Scientist: The site's only methionine sits on a helix, just before a pair of leucines. The target is a DUF1987 domain-containing protein from Bacteroidota, possibly a single domain of it: MDDLILKGSSVTPFVRLTASGEMNFQGRCIPENPQELFDELISWFNEYAVSPAAKTVLTFRFEYLNSASVKNVLHLLKTLVELLGDASELIVRWVYEEDDEIILEAGESLQMLLKIPFEFVPVPES

The starting nanobody, numbered sequentially rather than by an antibody scheme, is: QVQLVESGGGLVQVGGSLRLSCVVSGSVTKLLLVGWYRQAPGKRREMVADILSGPFISYAGSVKGRFTISRDNAKKTSYLQMNNVKPEDTGVYYCRLDDKDDYWGQGTQVTVSS

Here is the predicted structure of the unmutated complex.
């Protein structure tokens, strides 16, 4: 299956999803209706889950998030837990600027709401 | 075991105010994703407001500017302040908690009369 590449915009992130199990999200995720974006991602993951990589690693490096986007990330991750089951090891890498307490708190909240491993990766502020 | 108990519902006049409370008991350390939903007769249950830990608060368009959700983690309680109520706000209001599992209260009736 082909990679999914979304270039992003001023309100939507860059996204790259690969059949090798590397999933990258970077930038702003503050669209008024994030469900349209996340429905496209879920569609791709439905096909991926037919023959997933042994490890599925999602790396999130968000600059900004709104409430609707955080809820959609939660829904995406819950959906992936169900789709992948034991067929793939699901791991989240949450990359955040070390002074960005809002992004860090969003990641910590998602970790507490889910039963999957999170790796928190602080980076220098830009 | 987790239990959610809503209170504060009742009869309120159009343009009036009402405050709903949801007390959470059981093995929950804090209210991470708590929300209020409502269901009018013959309609689907709809989201009214929710709050995720931190500054992430959402409102339905029909209640924005009139309703305020809040949370007191020390008391394990969520509040829904309903101001300037309208007839279309009539319904059963449910508290929801997402804490690895999905928990719902039994609901409290709100009736808006002219």
């Amino acid at each position: 299956m082909d990679d999914l590449i979304l270039k992003g915009s001023s309100v939507t992130p860059f996204v790259r999803l690969t059949a090798s199990g590397e999933m990258n999200f970077q930038g702003r995720c503050i669209p008024e209706n994030p469900q349209e974006l996340f429905d496209e991602l879920i569609s791709w993951f439905n096909e991926y889950a037919v023959s997933p990589a042994a490890k599925t690693v999602l790396t999130f490096r968000f600059e900004y998030l709104n409430s609707a986007s955080v809820k959609n990330v939660l829904h995406l991750l819950k959906t992936l837990v169900e789709l992948l089951g034991d067929a793939s090891e699901l791991i989240v890498r949450w990359v955040y600027e070390e002074d960005d307490e809002i992004i860090l708190e969003a990641g910590e909240s998602l970790q507490m709401l889910l039963k999957i491993p999170f790796e928190f990766v602080p980076v220098p502020e830009s | 075991q987790v239990q959610l108990v809503e209170s504060g519902g009742g009869l309120v006049q159009v343009g009036g105010s009402l405050r709903l409370s949801c007390v959470v008991s059981g093995s929950v350390t804090k209210l991470l994703l708590v929300g209020w939903y409502r269901q009018a007769p013959g309609k689907r249950r709809e989201m009214v407001a929710d709050i995720l830990s931190g500054p992430f608060i959402s409102y339905a368009g029909s209640v924005k500017g009139r309703f305020t959700i809040s949370r007191d983690n020390a008391k394990k309680t969520s509040y829904l302040q309903m101001n300037n109520v309208k007839p279309e706000d009539t319904g059963v209001y449910y508290c929801r908690l997402d804490d690895k599992d999905d928990y719902w209260g039994q609901g409290t009736q709100v009736t808006v009369s002219s």

Colleague: Every structure and binding outcome here is computed, not measured. Replaced residues are the binder's, and their partners are the target's. Each mutant faces the incumbent, the best design so far.

Scientist: Judge glutamine in place of Leu52, alanine in place of Phe56 and arginine in place of Ile57. In CDR2, Leu52 touches Val70 and Ser109, Phe56 nestles among Leu65, Asn66, Ser67, Val70, Ile102 and Ala106, and Ile57's backbone hydrogen-bonds to Ser67. Does binding drop?

Colleague: Yes, predicted binding drops sharply, with no reliable pose. Losing hydrophobic bulk around Val70 may be responsible.

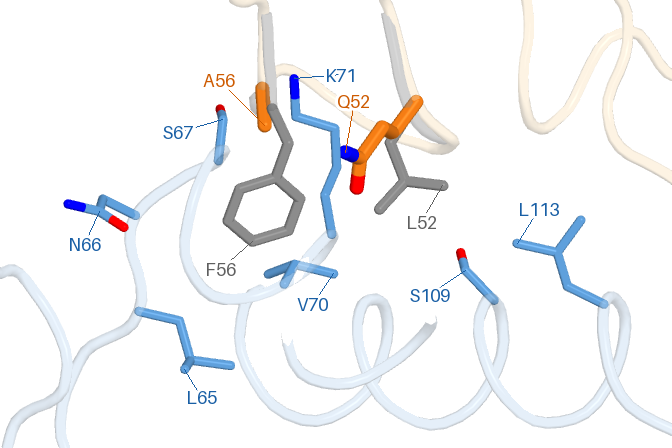
Binder Ala56 and Gln52, overlaid on the earlier pose near Ser67 and Val70, with old side chains gray, new ones orange and target residues blue. These views use one predicted model apiece and draw its polar contacts as dashes; the discussion ignores those that don't recur across predictions.

Scientist: In CDR1, Leu32 rests against Met112 and Leu113. Is isoleucine in its place beneficial?

Colleague: Yes, it is predicted to help, and becomes the incumbent. Ile32 keeps those contacts and adds Ser109, so its earlier branching probably fits this helix better.

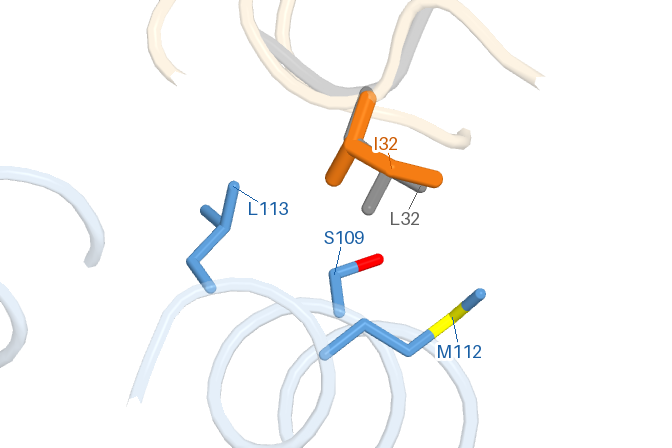
Isoleucine in place of Leu32, beside Ser109, Met112 and Leu113.

Scientist: How do phenylalanine in place of Leu33, serine in place of Asp50 and tyrosine in place of Phe56 alter recognition? Leu33 touches Leu113, Asp50 salt-bridges Lys71, and Phe56 lies against Val70 and Ile102.

Colleague: Modelled recognition worsens greatly, and the pose is uncertain. Serine gives up the charge pairing, and the larger side chains may crowd.

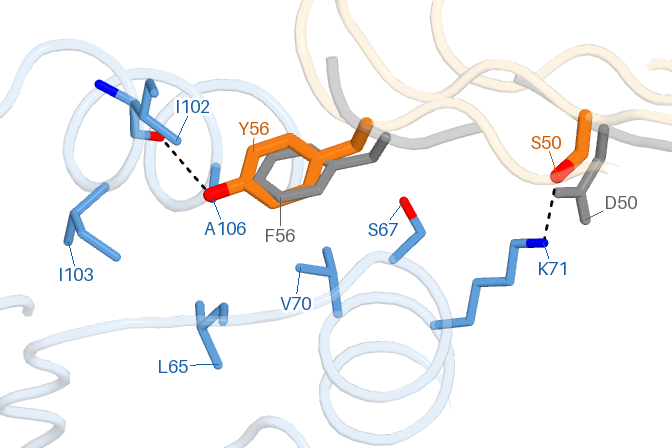
Binder Tyr56 and Ser50, near Val70, Lys71 and Ile102.

Scientist: Do leucine in place of Asp50, glycine in place of Asp98 and glutamate in place of Lys100 weaken or strengthen binding? The aspartates pair with Lys71 and Lys78 respectively; Lys100, in CDR3, touches Leu113 and Lys115.

Colleague: They weaken predicted binding severely, leaving no trustworthy pose. Removing both lysines' acidic partners is a plausible cause.

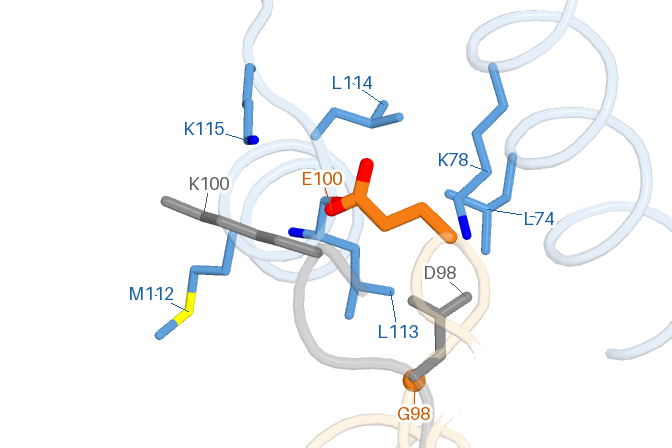
Binder Glu100 and Gly98, overlaid on the earlier pose near Lys78 and Lys115.

Scientist: Judge asparagine in place of Leu33, leucine in place of Phe56 and lysine in place of Ser58. The old residues meet Leu113, the Val70 patch and, by hydrogen bond, Lys71, respectively. Does binding drop?

Colleague: Yes, steeply in the prediction, with no dependable pose. Hydrophobic surface shrinks, and the new lysine may repel the target's Lys71.

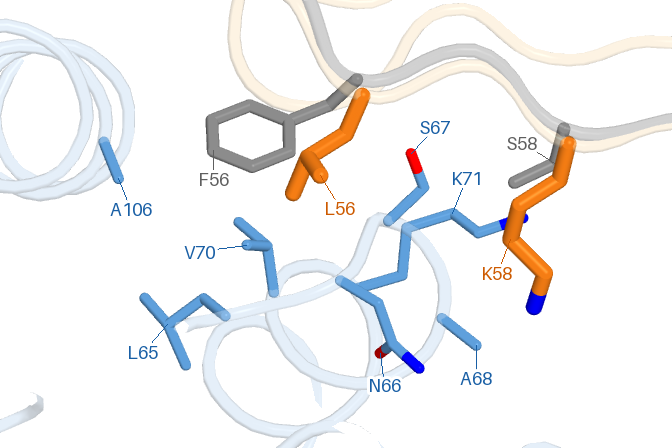
Binder Leu56 and Lys58, overlaid on the earlier pose near Val70 and Lys71.

Scientist: Are glycine in place of Ser53, valine in place of Pro55 and phenylalanine in place of Lys100 beneficial? Ser53 hydrogen-bonds to Glu105, Pro55 touches Ile102, and Lys100 meets Leu113 and Lys115.

Colleague: Yes, they are predicted to help, and all carry forward. Gly53 and Val55 only graze the target, and the binder's Phe56 leaves Leu65. Phe100 lies against Leu114 and Lys115, where a ring plausibly suits better than another positive charge.

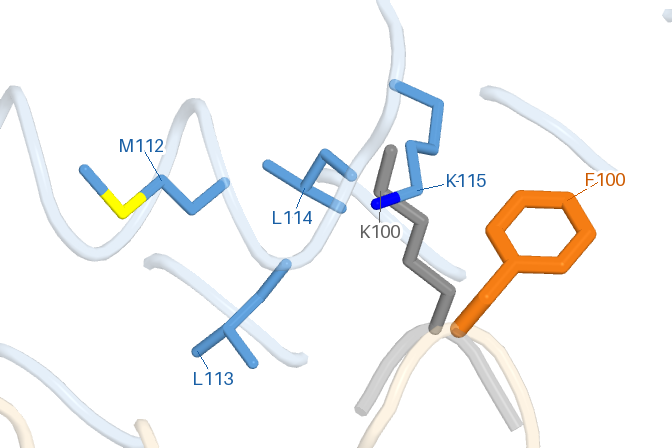
Phenylalanine in place of Lys100, near Leu114 and Lys115.

Scientist: How do phenylalanine in place of Leu52 and asparagine in place of Gly54 alter recognition? Leu52 now touches Val70 and Lys71; Gly54's backbone bonds to Glu105.

Colleague: Predicted recognition improves greatly, giving a new incumbent. Phe52 spans Val70, Ser109 and Leu110, while Asn54 adds a side-chain hydrogen bond to Glu105. The binder's Phe100 shifts from Lys115 to Lys78, and its Asp99 salt-bridges Lys115. Fuller packing and the added bonds may both contribute.

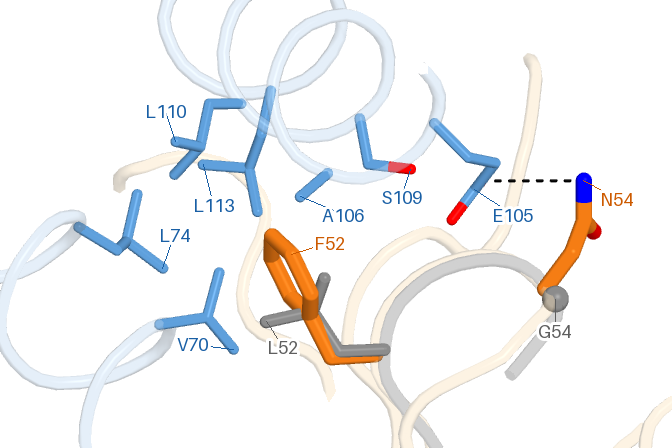
Binder Phe52 and Asn54, near Val70, Glu105 and Leu110.

Scientist: Do methionine in place of Ile32 and arginine in place of Gly53 weaken or strengthen binding? Ile32 touches Ser109, Met112 and Leu113; Gly53 skims Glu105 and Ser109.

Colleague: Computed binding weakens drastically, without a credible pose. Arginine could pair with the target's Glu105, but may lack room.

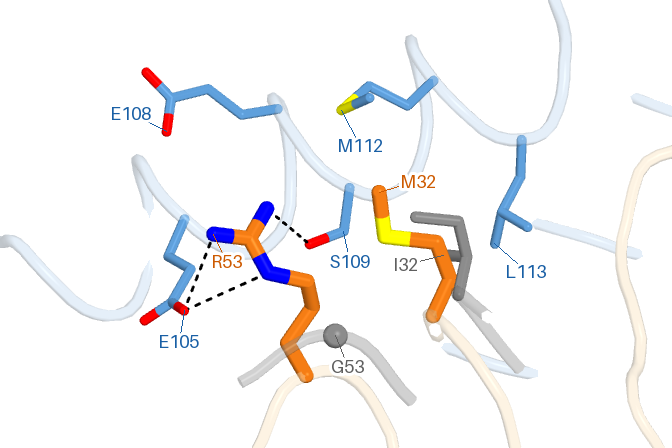
Binder Met32 and Arg53, near Glu105, Ser109 and Met112.

Scientist: Judge leucine in place of Ile32 and methionine in place of Phe52. Both old residues touch Ser109, with Phe52 also reaching Val70 and Leu110. Does binding drop?

Colleague: Yes, predicted binding drops heavily. Leu32 loses Ser109, and the binder's Asp99 loses its salt bridge. Met52 keeps the ring's partners, though a flexible chain may fill the space less well.

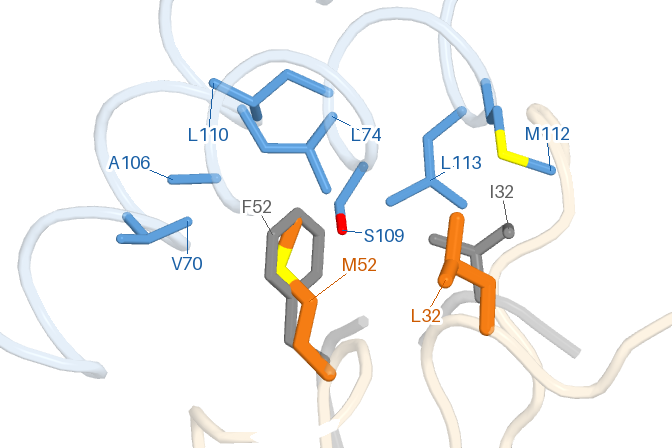
Binder Met52 and Leu32, near Val70, Leu110 and Leu113.

Scientist: Ser58 hydrogen-bonds to Ser67 and Lys71. Is histidine in its place beneficial?

Colleague: No, it is predicted to be detrimental. His58 merely brushes both, suggesting that a small hydroxyl bridges them better than a ring.

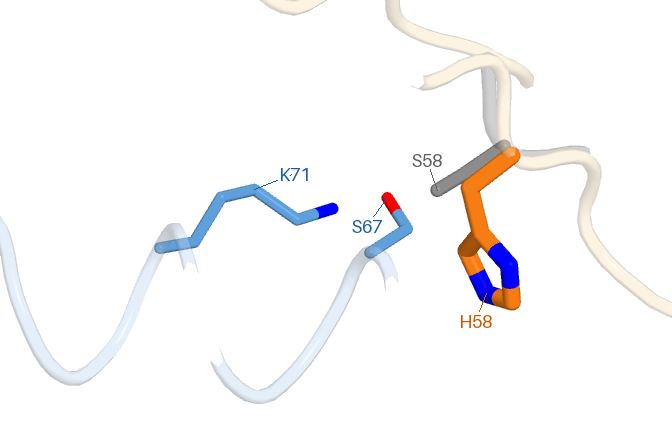
Histidine in place of Ser58, beside Ser67 and Lys71.

Scientist: How do methionine in place of Phe52, alanine in place of Gly53 and methionine in place of Ile57 alter recognition? Phe52 covers Val70, Ser109 and Leu110, Gly53 skims Glu105 and Ser109, and Ile57 grazes Ser67.

Colleague: Modelled recognition worsens greatly. Met52 adds Leu113, Ala53 touches Glu105, and Met57's backbone bonds to Ser67. But the binder's Asn54 loses its hold on Glu105, perhaps displaced by the neighbouring methyl.

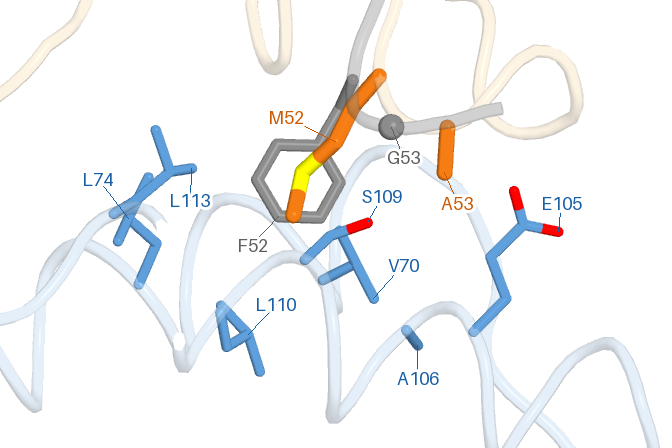
Binder Met52 and Ala53, near Val70, Glu105 and Leu110.

Scientist: Phe100 now lies against Lys78, Val81 and Leu114, its backbone bonded to Lys78. Does lysine in its place weaken or strengthen binding?

Colleague: It greatly weakens predicted binding. Lys100 touches only Lys115, and the binder's Asp99 loses its salt bridge. This lone replacement suggests the patch prefers a hydrophobic ring to a positive charge.

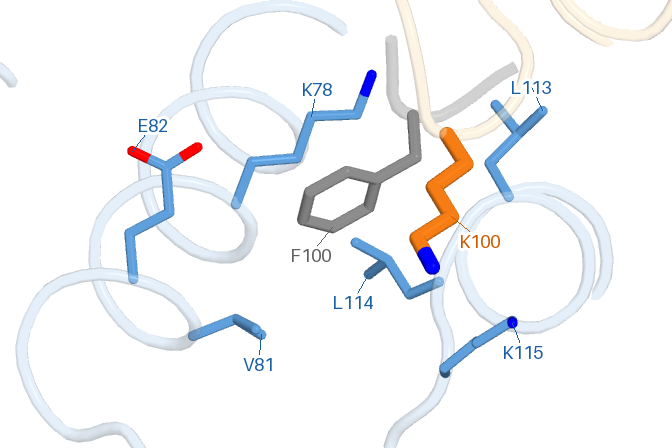
Lysine in place of Phe100, near Lys78, Val81, Leu114 and Lys115.

Scientist: Judge arginine in place of Ile57, which grazes Ser67, and leucine in place of Phe100, which covers Lys78, Val81 and Leu114. Does binding drop?

Colleague: Yes, computed binding drops sharply. Arg57's backbone bonds to Ser67, but the binder's Ser58 loses its bond there. Leu100 hardly reaches Lys78, Leu113 or Leu114, so hydrophobicity alone seems insufficient.

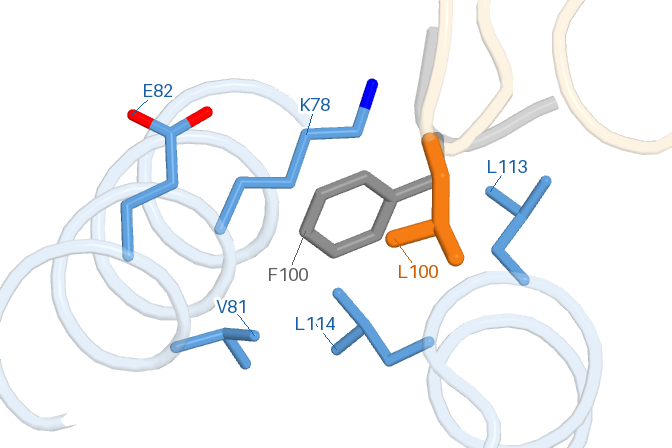
Leucine in place of Phe100, near Lys78, Val81 and Leu114.

Scientist: Are aspartate in place of Asn54 and lysine in place of Phe100 beneficial? Asn54 bonds to Glu105; Phe100 covers Lys78, Val81 and Leu114.

Colleague: No, they are predicted to be very detrimental. Asp54 keeps the backbone bond but brings like charge to Glu105. Lys100 again touches only Lys115 and is costly by itself, so the aspartate's share is unclear.

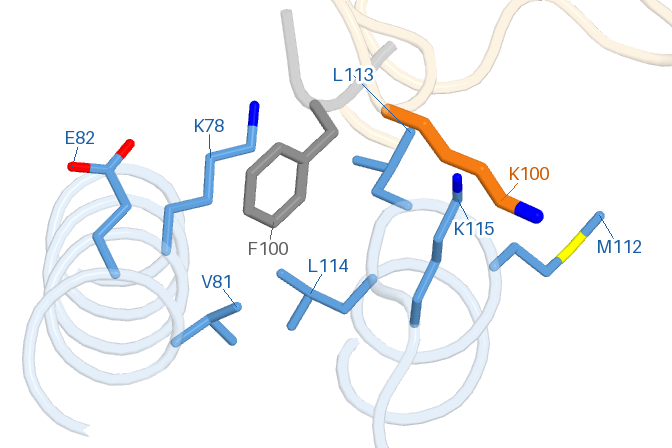
Lysine in place of Phe100, near Lys78, Leu114 and Lys115.

Scientist: How do valine in place of Ile32, serine in place of Phe52 and alanine in place of Asp98 alter recognition? Ile32 and Phe52 lie along the Ser109 helix; Asp98 pairs with Lys78.

Colleague: Predicted recognition worsens greatly, with no convincing pose. All three shrink, probably sacrificing packing along with the salt bridge.

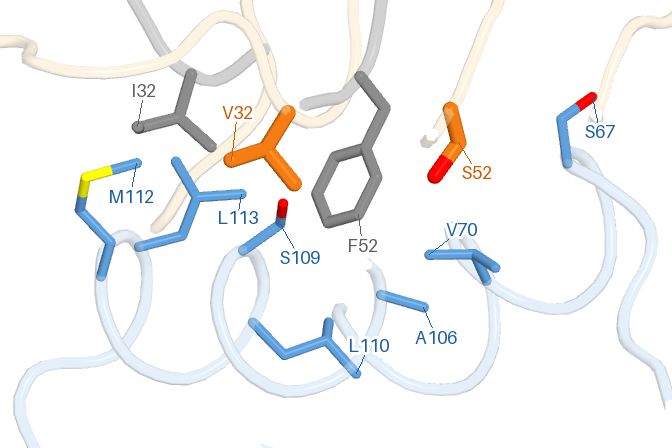
Binder Ser52 and Val32, near Val70, Leu110 and Met112.

Scientist: Do glycine in place of Phe52, tyrosine in place of Gly53 and aspartate in place of Asn54 weaken or strengthen binding? Phe52 covers Val70, Ser109 and Leu110, Gly53 skims Glu105, and Asn54 bonds to it.

Colleague: Modelled binding weakens severely, and the pose is unresolved. A ring moved one position along presumably cannot fill the vacancy, and aspartate may repel the target's Glu105.

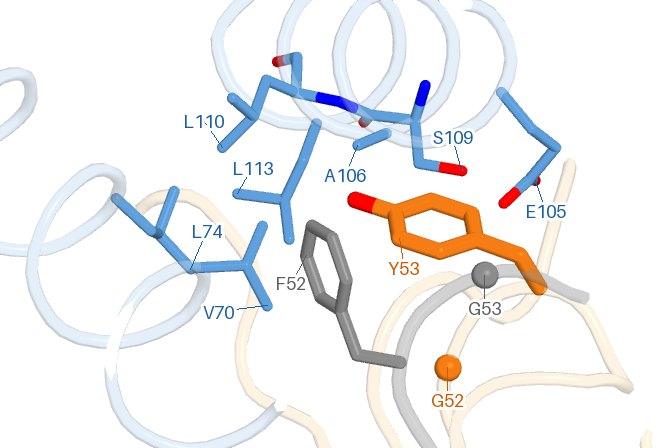
Binder Tyr53 and Gly52, overlaid on the earlier pose near Val70, Glu105 and Leu110.

Scientist: Judge glutamate in place of Asp50, isoleucine in place of Phe52 and isoleucine in place of Phe100. Asp50 pairs with Lys71, Phe52 reaches Ser109 and Leu110, and Phe100 covers Val81 and Leu114. Does binding drop?

Colleague: Yes, predicted binding falls steeply. Glu50 retains the salt bridge, but Ile52 meets only Val70 and Lys71, and Ile100 only Lys115. The shorter side chains probably lack the rings' reach.

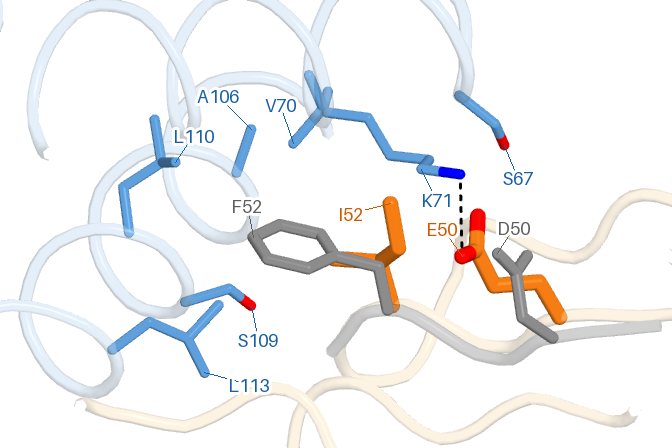
Binder Ile52 and Glu50, near Val70, Lys71 and Leu110.

Scientist: Which design is best overall, and what does this target want?

Colleague: The incumbent carrying Ile32, Gly53, Val55, Phe100, Phe52 and Asn54 is predicted to bind far better than the start, with a confidently modelled interface: QVQLVESGGGLVQVGGSLRLSCVVSGSVTKLILVGWYRQAPGKRREMVADIFGNVFISYAGSVKGRFTISRDNAKKTSYLQMNNVKPEDTGVYYCRLDDFDDYWGQGTQVTVSS

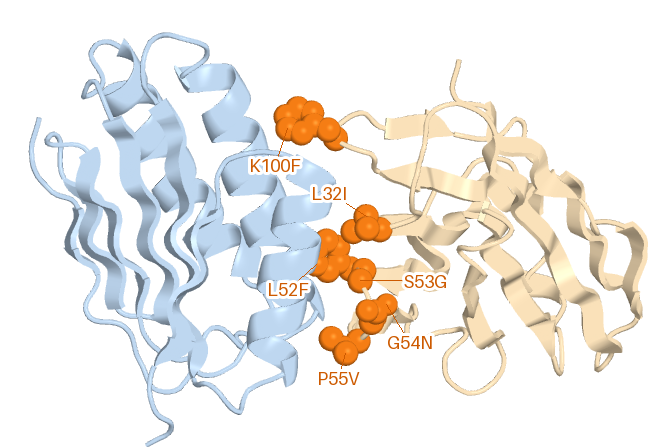
The final complex, with the target pale blue, the binder pale orange and side chains differing from the start as orange spheres.

Colleague: The predictions favor three binder phenylalanines: Phe52 against Val70 and Leu110, Phe56 against Val70, Ile102 and Ala106, and Phe100 against Lys78, Val81 and Leu114. Branched Ile32 suits Ser109, Met112 and Leu113. The binder's Asp50, Asp98 and Asp99 supply negative charge for Lys71, Lys78 and Lys115 respectively. Its neutral Asn54 bonds to Glu105, and its small Ser58 bridges Ser67 and Lys71.

Single replacements support the choices at binder positions 32, 58 and 100; the rest is inferred from contacts and combined changes. The predictions argue against shrinking the rings, removing the acids, enlarging the binder's Gly53 or Ser58, and putting like charges beside the target's lysines or Glu105.